# Substitutions in a minibinder against Darcynin 1

The target is Darcynin 1 from Cytophagales, possibly a single domain of it, and the binder is an 80-residue helical miniprotein.

Target sequence: MYTIFVLYQALPAWLSLSRSQREAFFDRKTTPLFARFEQEVQVRLFDAEAFHARFSDVMMISCNDLNQYYVFMEALRDTELFSKPYIEVKEVIVTRENGFKPFGKVGG

Starting binder sequence: SERRRRNRERFWREFNEALERTIAELPDDPARAHDVVLQRMVELSFQYGVDAEVFAEAQAELERAIRELQAEVDRRRRAQ

Predicted complex (target, then binder):
Amino acid sequence: MYTIFVLYQALPAWLSLSRSQREAFFDRKTTPLFARFEQEVQVRLFDAEAFHARFSDVMMISCNDLNQYYVFMEALRDTELFSKPYIEVKEVIVTRENGFKPFGKVGG
Amino acid sequence: SERRRRNRERFWREFNEALERTIAELPDDPARAHDVVLQRMVELSFQYGVDAEVFAEAQAELERAIRELQAEVDRRRRAQ
């Protein structure tokens, strides 16, 4: 089990959108994409702007197969998030869930 | 396209450099060497936007190199 953290900064093109335009992008592009890959990856989004100056958000991607992660990432890269772009990735961190068992219980 | 070919070439060069460097720095710890290179591979795939076939090929090469390192470590332990 791998968990990949993508730390990214929202860019001016995204910040210049209205609230309704941002919501429309999520509804038409992001939500369907996450649903399309729900058997391969599990995606969670976190707002980090209040805690960090270098990045505004975290995308947490859980998968059992890094090749499936990468097919999902290819699809994500084809959206306006990367092509416009709306975000700039600051770091990508690969982790093993429960890789240090003495401190953690293995979550099913 | 020419850009896609250049990015693929840069990905492989930097991936192979990371693999060689990491094995040299961690000659007795194949598990850690694997994870260090894996992290770098994911970073490079993001930086250069290689396709899924290239990503899978790199992962296979990493696995092969680590298996060889593990075998070498096992041989050294038996010789001691």
């Amino acid at each position: 089990m791998y968990t990949i953290f993508v730390l990214y900064q929202a860019l001016p093109a995204w910040l210049s959108l209205s609230r309704s335009q941002r919501e429309a992008f999520f509804d038409r592009k992001t939500t369907p994409l996450f649903a399309r890959f729900e058997q391969e990856v599990q995606v969670r989004l976190f707002d980090a702007e209040a805690f960090h100056a270098r990045f505004s958000d975290v995308m947490m991607i859980s998968c059992n197969d890094l090749n499936q992660y990468y097919v999902f990432m290819e699809a994500l890269r084809d959206t306006e998030l990367f092509s416009k772009p709306y975000i700039e990735v600051k770091e990508v961190i690969v982790t093993r869930e429960n890789g240090f068992k003495p401190f953690g219980k293995v979550g099913g | 396209s020419e850009r896609r070919r250049r990015n693929r070439e840069r990905f492989w060069r930097e991936f192979n450099e990371a693999l060689e460097r990491t094995i040299a720095e961690l000659p007795d710890d194949p598990a850690r060497a694997h994870d260090v290179v894996l992290q770098r591979m994911v970073e490079l795939s993001f930086q250069y936007g290689v396709d899924a076939e290239v990503f899978a090929e790199a992962q296979a090469e990493l696995e092969r190199a680590i298996r060889e390192l593990q075998a070498e470590v096992d041989r050294r332990r038996r010789a001691q």

The target site combines a helical face, carrying Leu66, Asn67, Tyr70, Met73, Glu74 and Arg77, with strands carrying Tyr2, Val89, Val92, Val94 and Arg96. From the binder's second helix, Leu38, Val42 and Phe46 meet hydrophobic side chains, Gln39 hydrogen-bonds to strand backbone, and Asp35 forms a salt bridge with target Arg96. The binder's following loop and third helix lie against the helical face.

Every structure and outcome here comes from computation, with no binding measured experimentally.

## V50Y

The first design, V50Y, ranks far worse than the start. Binder Val50 sits in the loop, resting against target Tyr70 and hydrogen-bonding to it through the backbone. With tyrosine, no reliable complex is predicted, perhaps because the ring is too large for this close approach.

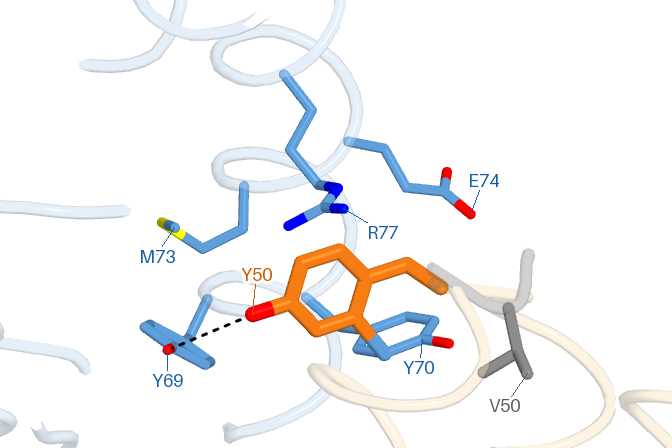
V50Y is shown with the old side chain in gray, the new one in orange, and target Tyr69, Tyr70, Met73, Glu74 and Arg77 in blue. Dashes in these pictures mark polar contacts in a single prediction; only those that persist from model to model count as bonds in the text.

## L38N

L38N, in the second helix, is predicted to weaken binding. Leucine packs against target Tyr2 and Leu66, whereas asparagine keeps the Leu66 contact and hydrogen-bonds to Tyr2. Binder Gln39 also gains packing with target Val94. These gains probably fail to repay the cost of burying a polar amide in place of leucine.

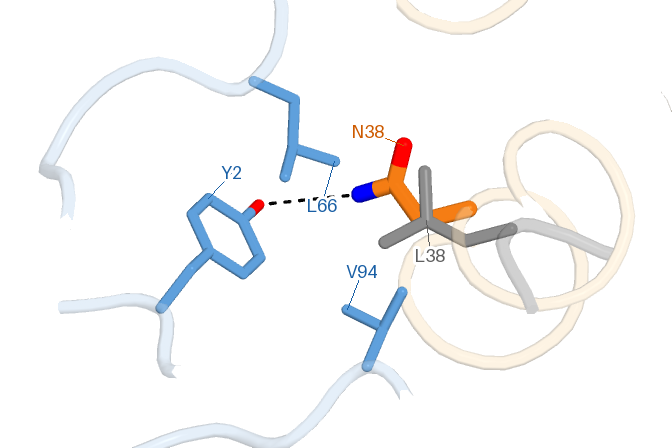
L38N is shown with target Tyr2, Leu66 and Val94.

## E43F

With E43F, also in the second helix, the design ranks better and becomes the running best. Glutamate and phenylalanine both only graze target Val92, so local contacts do not explain the gain. Nearby, binder Phe46 acquires a backbone hydrogen bond to target Arg77, which may reflect a small shift in pose.

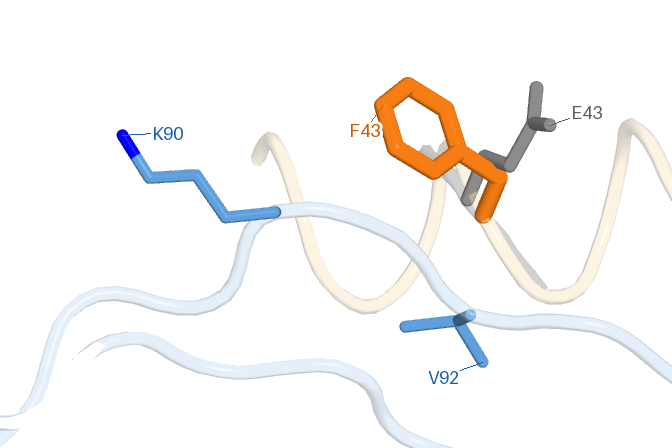
E43F is shown beside target Lys90 and Val92.

## L38K, S45T and F55S

Combining L38K, S45T and F55S is computed to be highly unfavorable. In the running best, binder Leu38 contacts target Tyr2 and Leu66, binder Ser45 meets Tyr70, and Phe55 in the binder's third helix covers Leu66, Asn67 and Tyr70. The variant cannot be placed with confidence. Adding a charge to this largely hydrophobic patch while removing a ring is a plausible cause, though the effects cannot be separated.

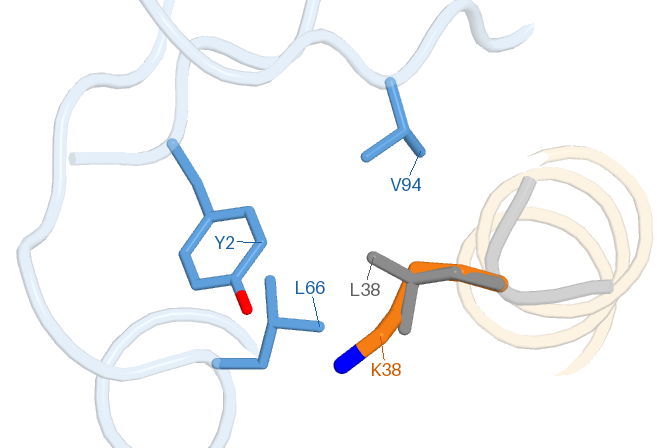
L38K is shown with target Tyr2, Leu66 and Val94.

## D51F

The loop substitution D51F underperforms in silico. Both side chains only brush target Tyr70 and Glu74, and binder Phe46 loses its backbone hydrogen bond to target Arg77. The ring finds no new packing, and aspartate may better support the turn into the third helix.

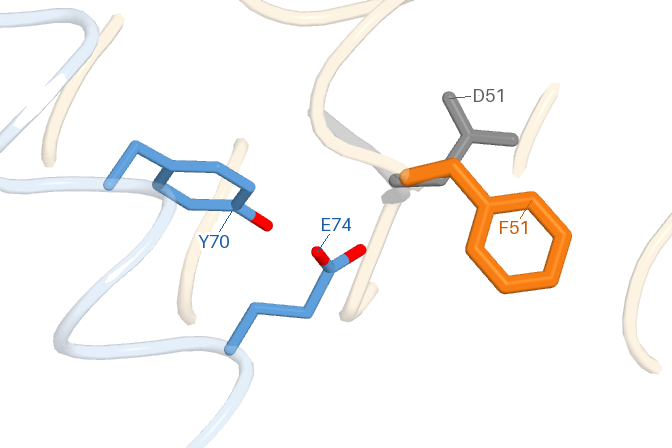
D51F is shown near target Tyr70 and Glu74.

## L38W, D51N and F55L

Together, L38W, D51N and F55L rank far worse than the running best. No dependable pose emerges. Binder Leu38 and Phe55 normally share target Leu66, while binder Asp51 is peripheral. Tryptophan may crowd the shared patch and leucine may underfill it, but no single substitution can be blamed.

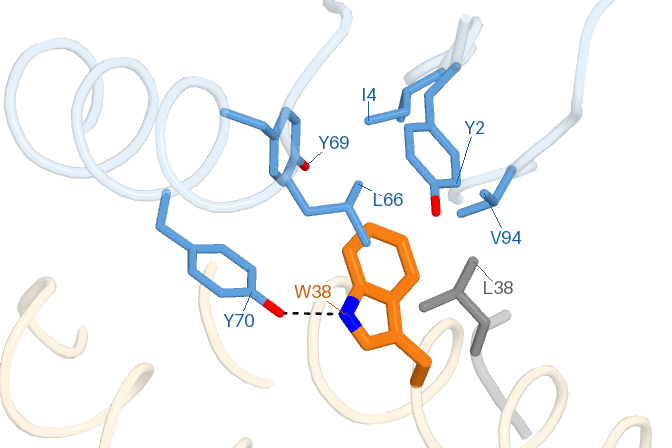
L38W is shown among target Tyr2, Ile4, Leu66, Tyr69, Tyr70 and Val94.

## F43H

F43H leaves the ranking essentially unchanged. Phenylalanine skims target Val92, and histidine makes no persistent contact, suggesting that little depends on that touch. The running best keeps Phe43.

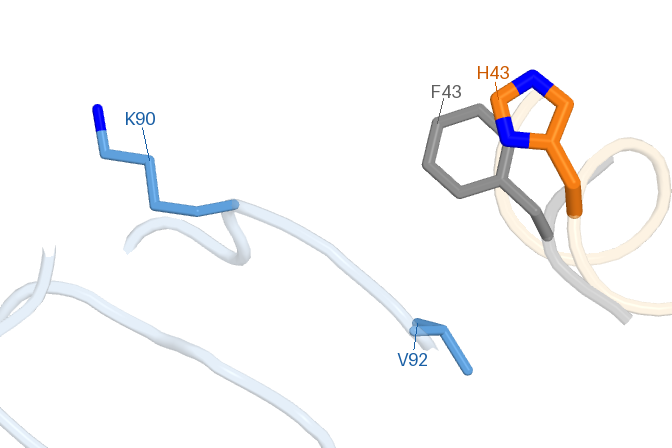
F43H is shown beside target Lys90 and Val92.

## A56K

With A56K in the third helix, predicted binding stays about the same. Alanine scarcely reaches target Asn67, while lysine lies against it. Restraining a flexible side chain may cost as much as the contact provides, and the substitution is not carried forward.

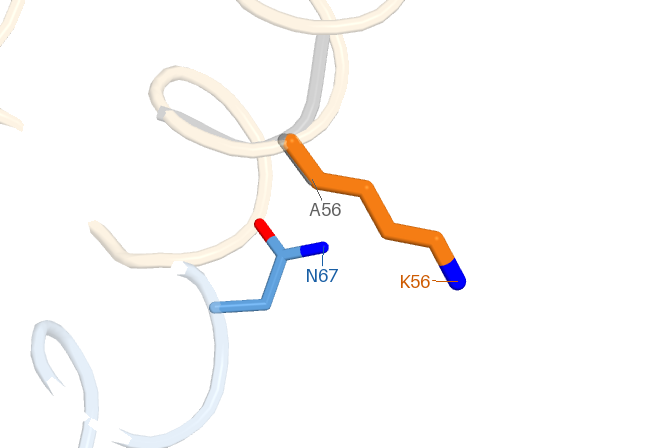
A56K is shown with target Asn67.

## V42I

The modelled interaction gets weaker with V42I. In the running best, this second-helix valine sits against target Tyr69 and Val94. Isoleucine keeps both and also reaches Leu66. Its extra methyl group may crowd an already filled space, so added contact need not mean better fit.

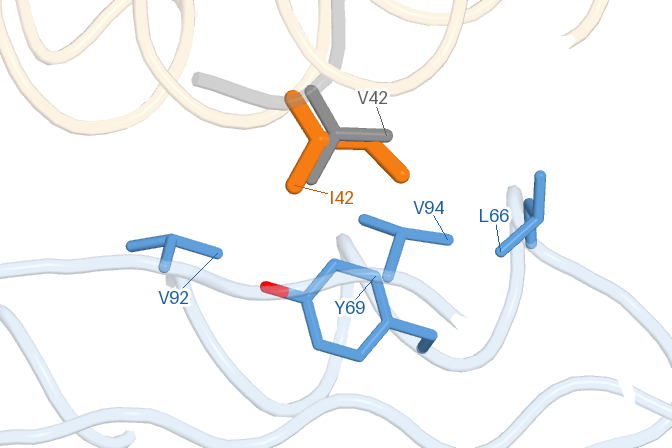
V42I is shown among target Leu66, Tyr69, Val92 and Val94.

## Q59L

Q59L, in the third helix, is predicted to strengthen binding and joins E43F in the running best. Glutamine hydrogen-bonds to target Asn67, whereas leucine packs against Leu66. Extending the hydrophobic cluster of binder Leu38 and Phe55 apparently outweighs losing both that bond and the backbone bond from binder Phe46 to target Arg77. Exposed hydrogen bonds often contribute little because water competes for them.

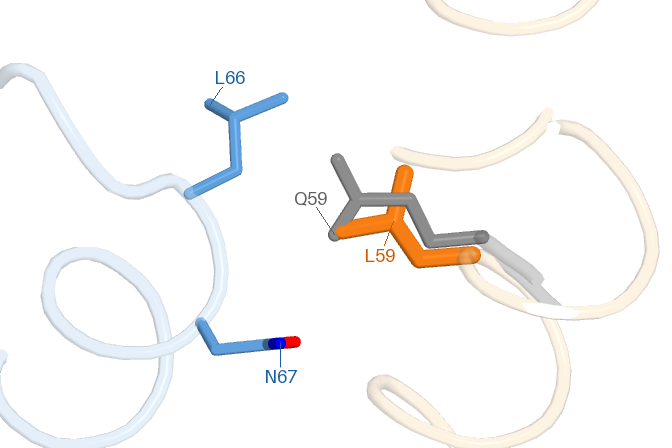
Q59L is shown with target Leu66 and Asn67.

## H34F, F43E and E61K

The design carrying H34F, F43E and E61K outperforms the running best in silico, and all three are carried forward. In the second helix, position 34 only grazes target Tyr2 and Arg96 with either ring. The restored Glu43 leans on target Val92, where Phe43 has no stable contact in the preceding design. Position 61, in the third helix, makes no lasting contact before or after.

Elsewhere, binder Leu38 gains target Val94, binder Phe46 trades Phe82 for Val6, and binder Gly49 forms a backbone hydrogen bond to target Arg77. Binder Ser45 loses its bond to target Tyr70, and binder Phe55 leaves Asn67. The interface seems to resettle, but the gain cannot be assigned to one substitution.

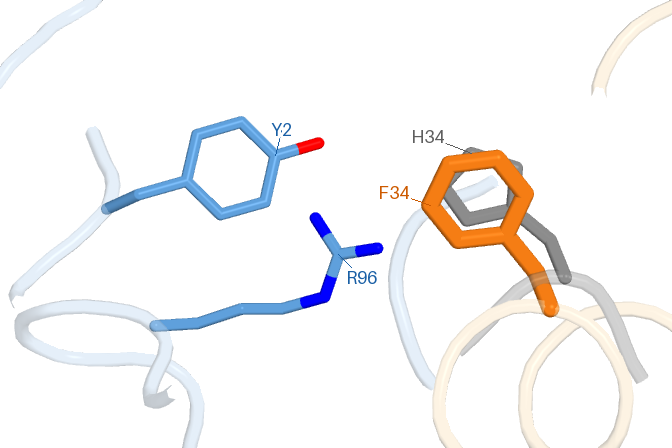
H34F is shown near target Tyr2 and Arg96.

## Q39N

Q39N is predicted to weaken binding greatly. Binder Gln39 hydrogen-bonds to the backbone of target Val92 and Val94, but asparagine, a methylene shorter, reaches only Val94. The contacts of binder Glu43, Phe46 and Gly49 with target Val92, Val6 and Arg77, respectively, also disappear. Binder Ser45 regains its bond to target Tyr70 and binder Ile66 meets target Phe103, without compensating. Glutamine's reach appears to matter for holding the helix against the strand.

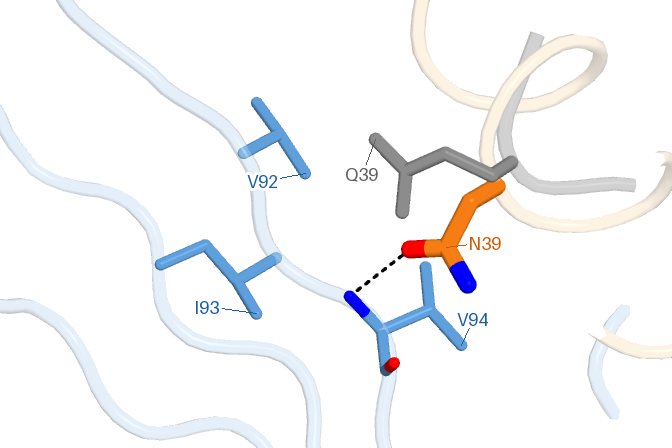
Q39N is shown along target Val92, Ile93 and Val94.

## A52L, F55V and L59M

Changing the third helix with A52L, F55V and L59M gives a design that ranks far worse. Beforehand, binder Ala52 makes a backbone hydrogen bond to target Glu74, binder Phe55 covers Leu66, Tyr69 and Tyr70, and binder Leu59 meets Leu66. Afterwards, the binder's placement is uncertain. Added bulk at 52 or the loss of the ring at 55 could each unseat the helix.

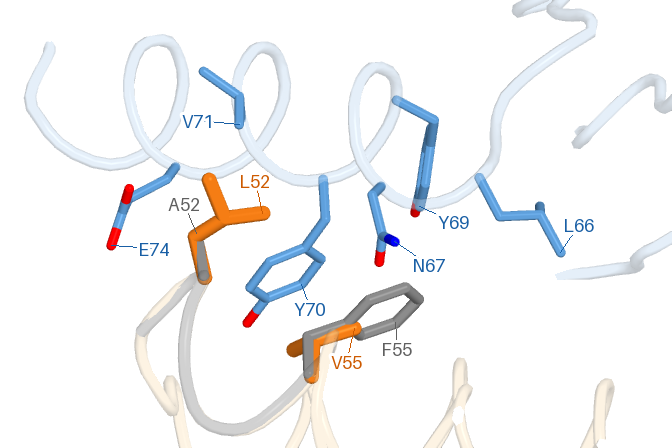
A52L and F55V are shown with the variant laid onto the earlier design's pose, beside target Leu66, Asn67, Tyr69, Tyr70, Val71 and Glu74.

## F55Y, L59F and R77K

With F55Y, L59F and R77K, the modelled interaction gets much weaker. Binder Tyr55 keeps target Leu66 and Tyr70 but exchanges Tyr69 for Asn67, and binder Phe59 still meets Leu66. Binder position 77 has no stable contact either way. Target Arg77 now engages binder Phe46 instead of Gly49, while binder Glu43 and Phe46 lose target Val92 and Val6, respectively. The larger side chains may jointly displace the binder.

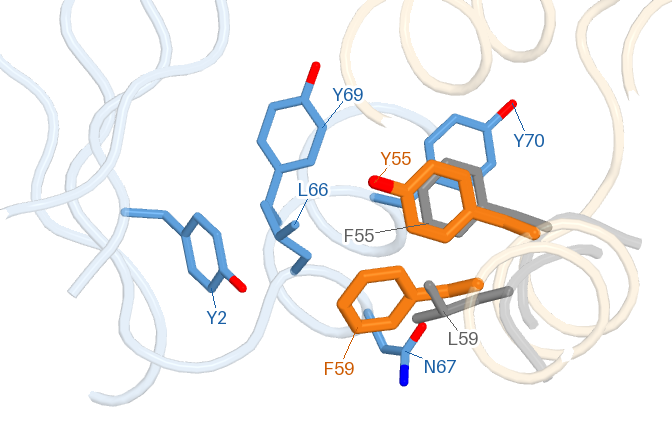
F55Y and L59F are shown with target Tyr2, Leu66, Asn67, Tyr69 and Tyr70.

## Q39M, D51F and R77K

The combination of Q39M, D51F and R77K is computed to be strongly unfavorable. Methionine lacks the amide that bonds to target Val92 and Val94, and it finds no lasting contact. Binder position 51 stays marginal and 77 stays off the interface, while the same Glu43, Phe46 and Gly49 contacts vanish as with Q39N. Losing the strand bonds probably contributes, although D51F also ranks worse alone.

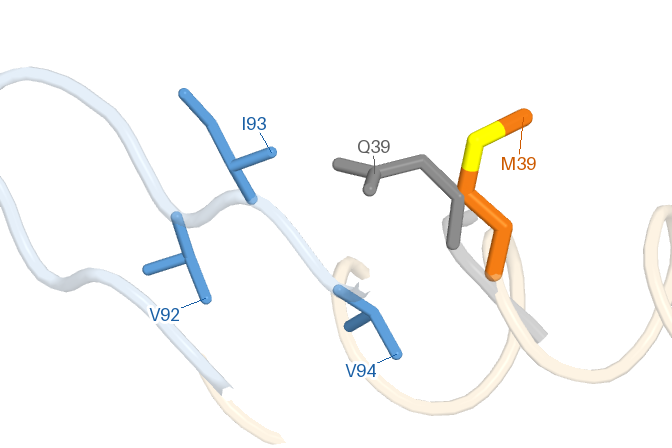
Q39M is shown along target Val92, Ile93 and Val94.

## L38Q, Q39M and F46L

L38Q, Q39M and F46L together underperform in silico by a wide margin. The prediction yields no trustworthy arrangement. Binder Leu38 normally contacts target Tyr2, Leu66 and Val94, binder Gln39 bonds to the strand, and binder Phe46 nestles among Val6, Met73, Val89 and Val92. Added polarity, lost hydrogen bonds and a smaller side chain could all loosen the second helix's hold.

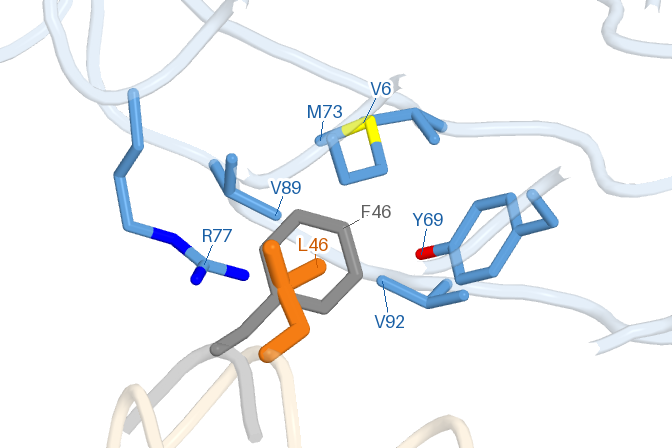
F46L is shown among target Val6, Tyr69, Met73, Arg77, Val89 and Val92.

## The final design

The best design overall differs from the start by H34F, Q59L and E61K, with position 43 back at glutamate. It ranks far better than the start, and its interface is predicted with confidence.

Final binder sequence: SERRRRNRERFWREFNEALERTIAELPDDPARAFDVVLQRMVELSFQYGVDAEVFAEALAKLERAIRELQAEVDRRRRAQ

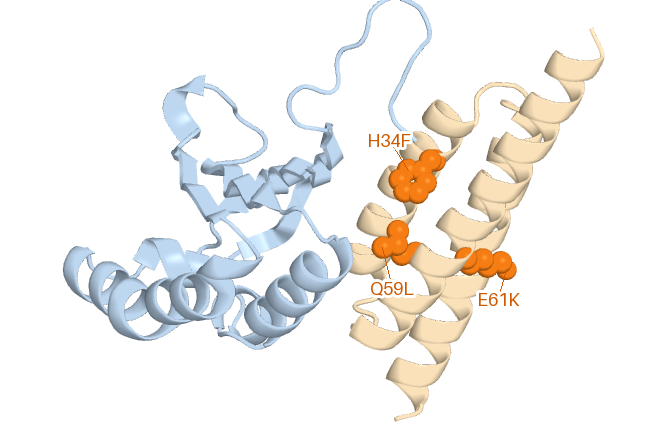
The whole final complex is shown with the target in pale blue, the binder in pale orange, and side chains that differ from the start as orange spheres.

## What this target wants from a binder

The predictions favor closely fitted hydrophobic side chains on the binder: Leu38, Phe55 and Leu59 around target Leu66, Val42 against the strand, and Phe46 in the pocket by target Met73. Positions 46 and 55 change only in combinations, so their preferences are less certain. Glutamine is favored at 39, where it reaches the target backbone. The salt bridge from binder Asp35 to target Arg96 persists but is untested.

The binder's loop and adjoining Ala52 offer backbone hydrogen bonds to target Tyr70, Glu74 and Arg77, while binder positions 43 and 56 tolerate some variation. The predictions argue against aromatic rings at 50 or 51, a polar residue at 38, extra bulk at 42, and a shorter or nonpolar side chain at 39.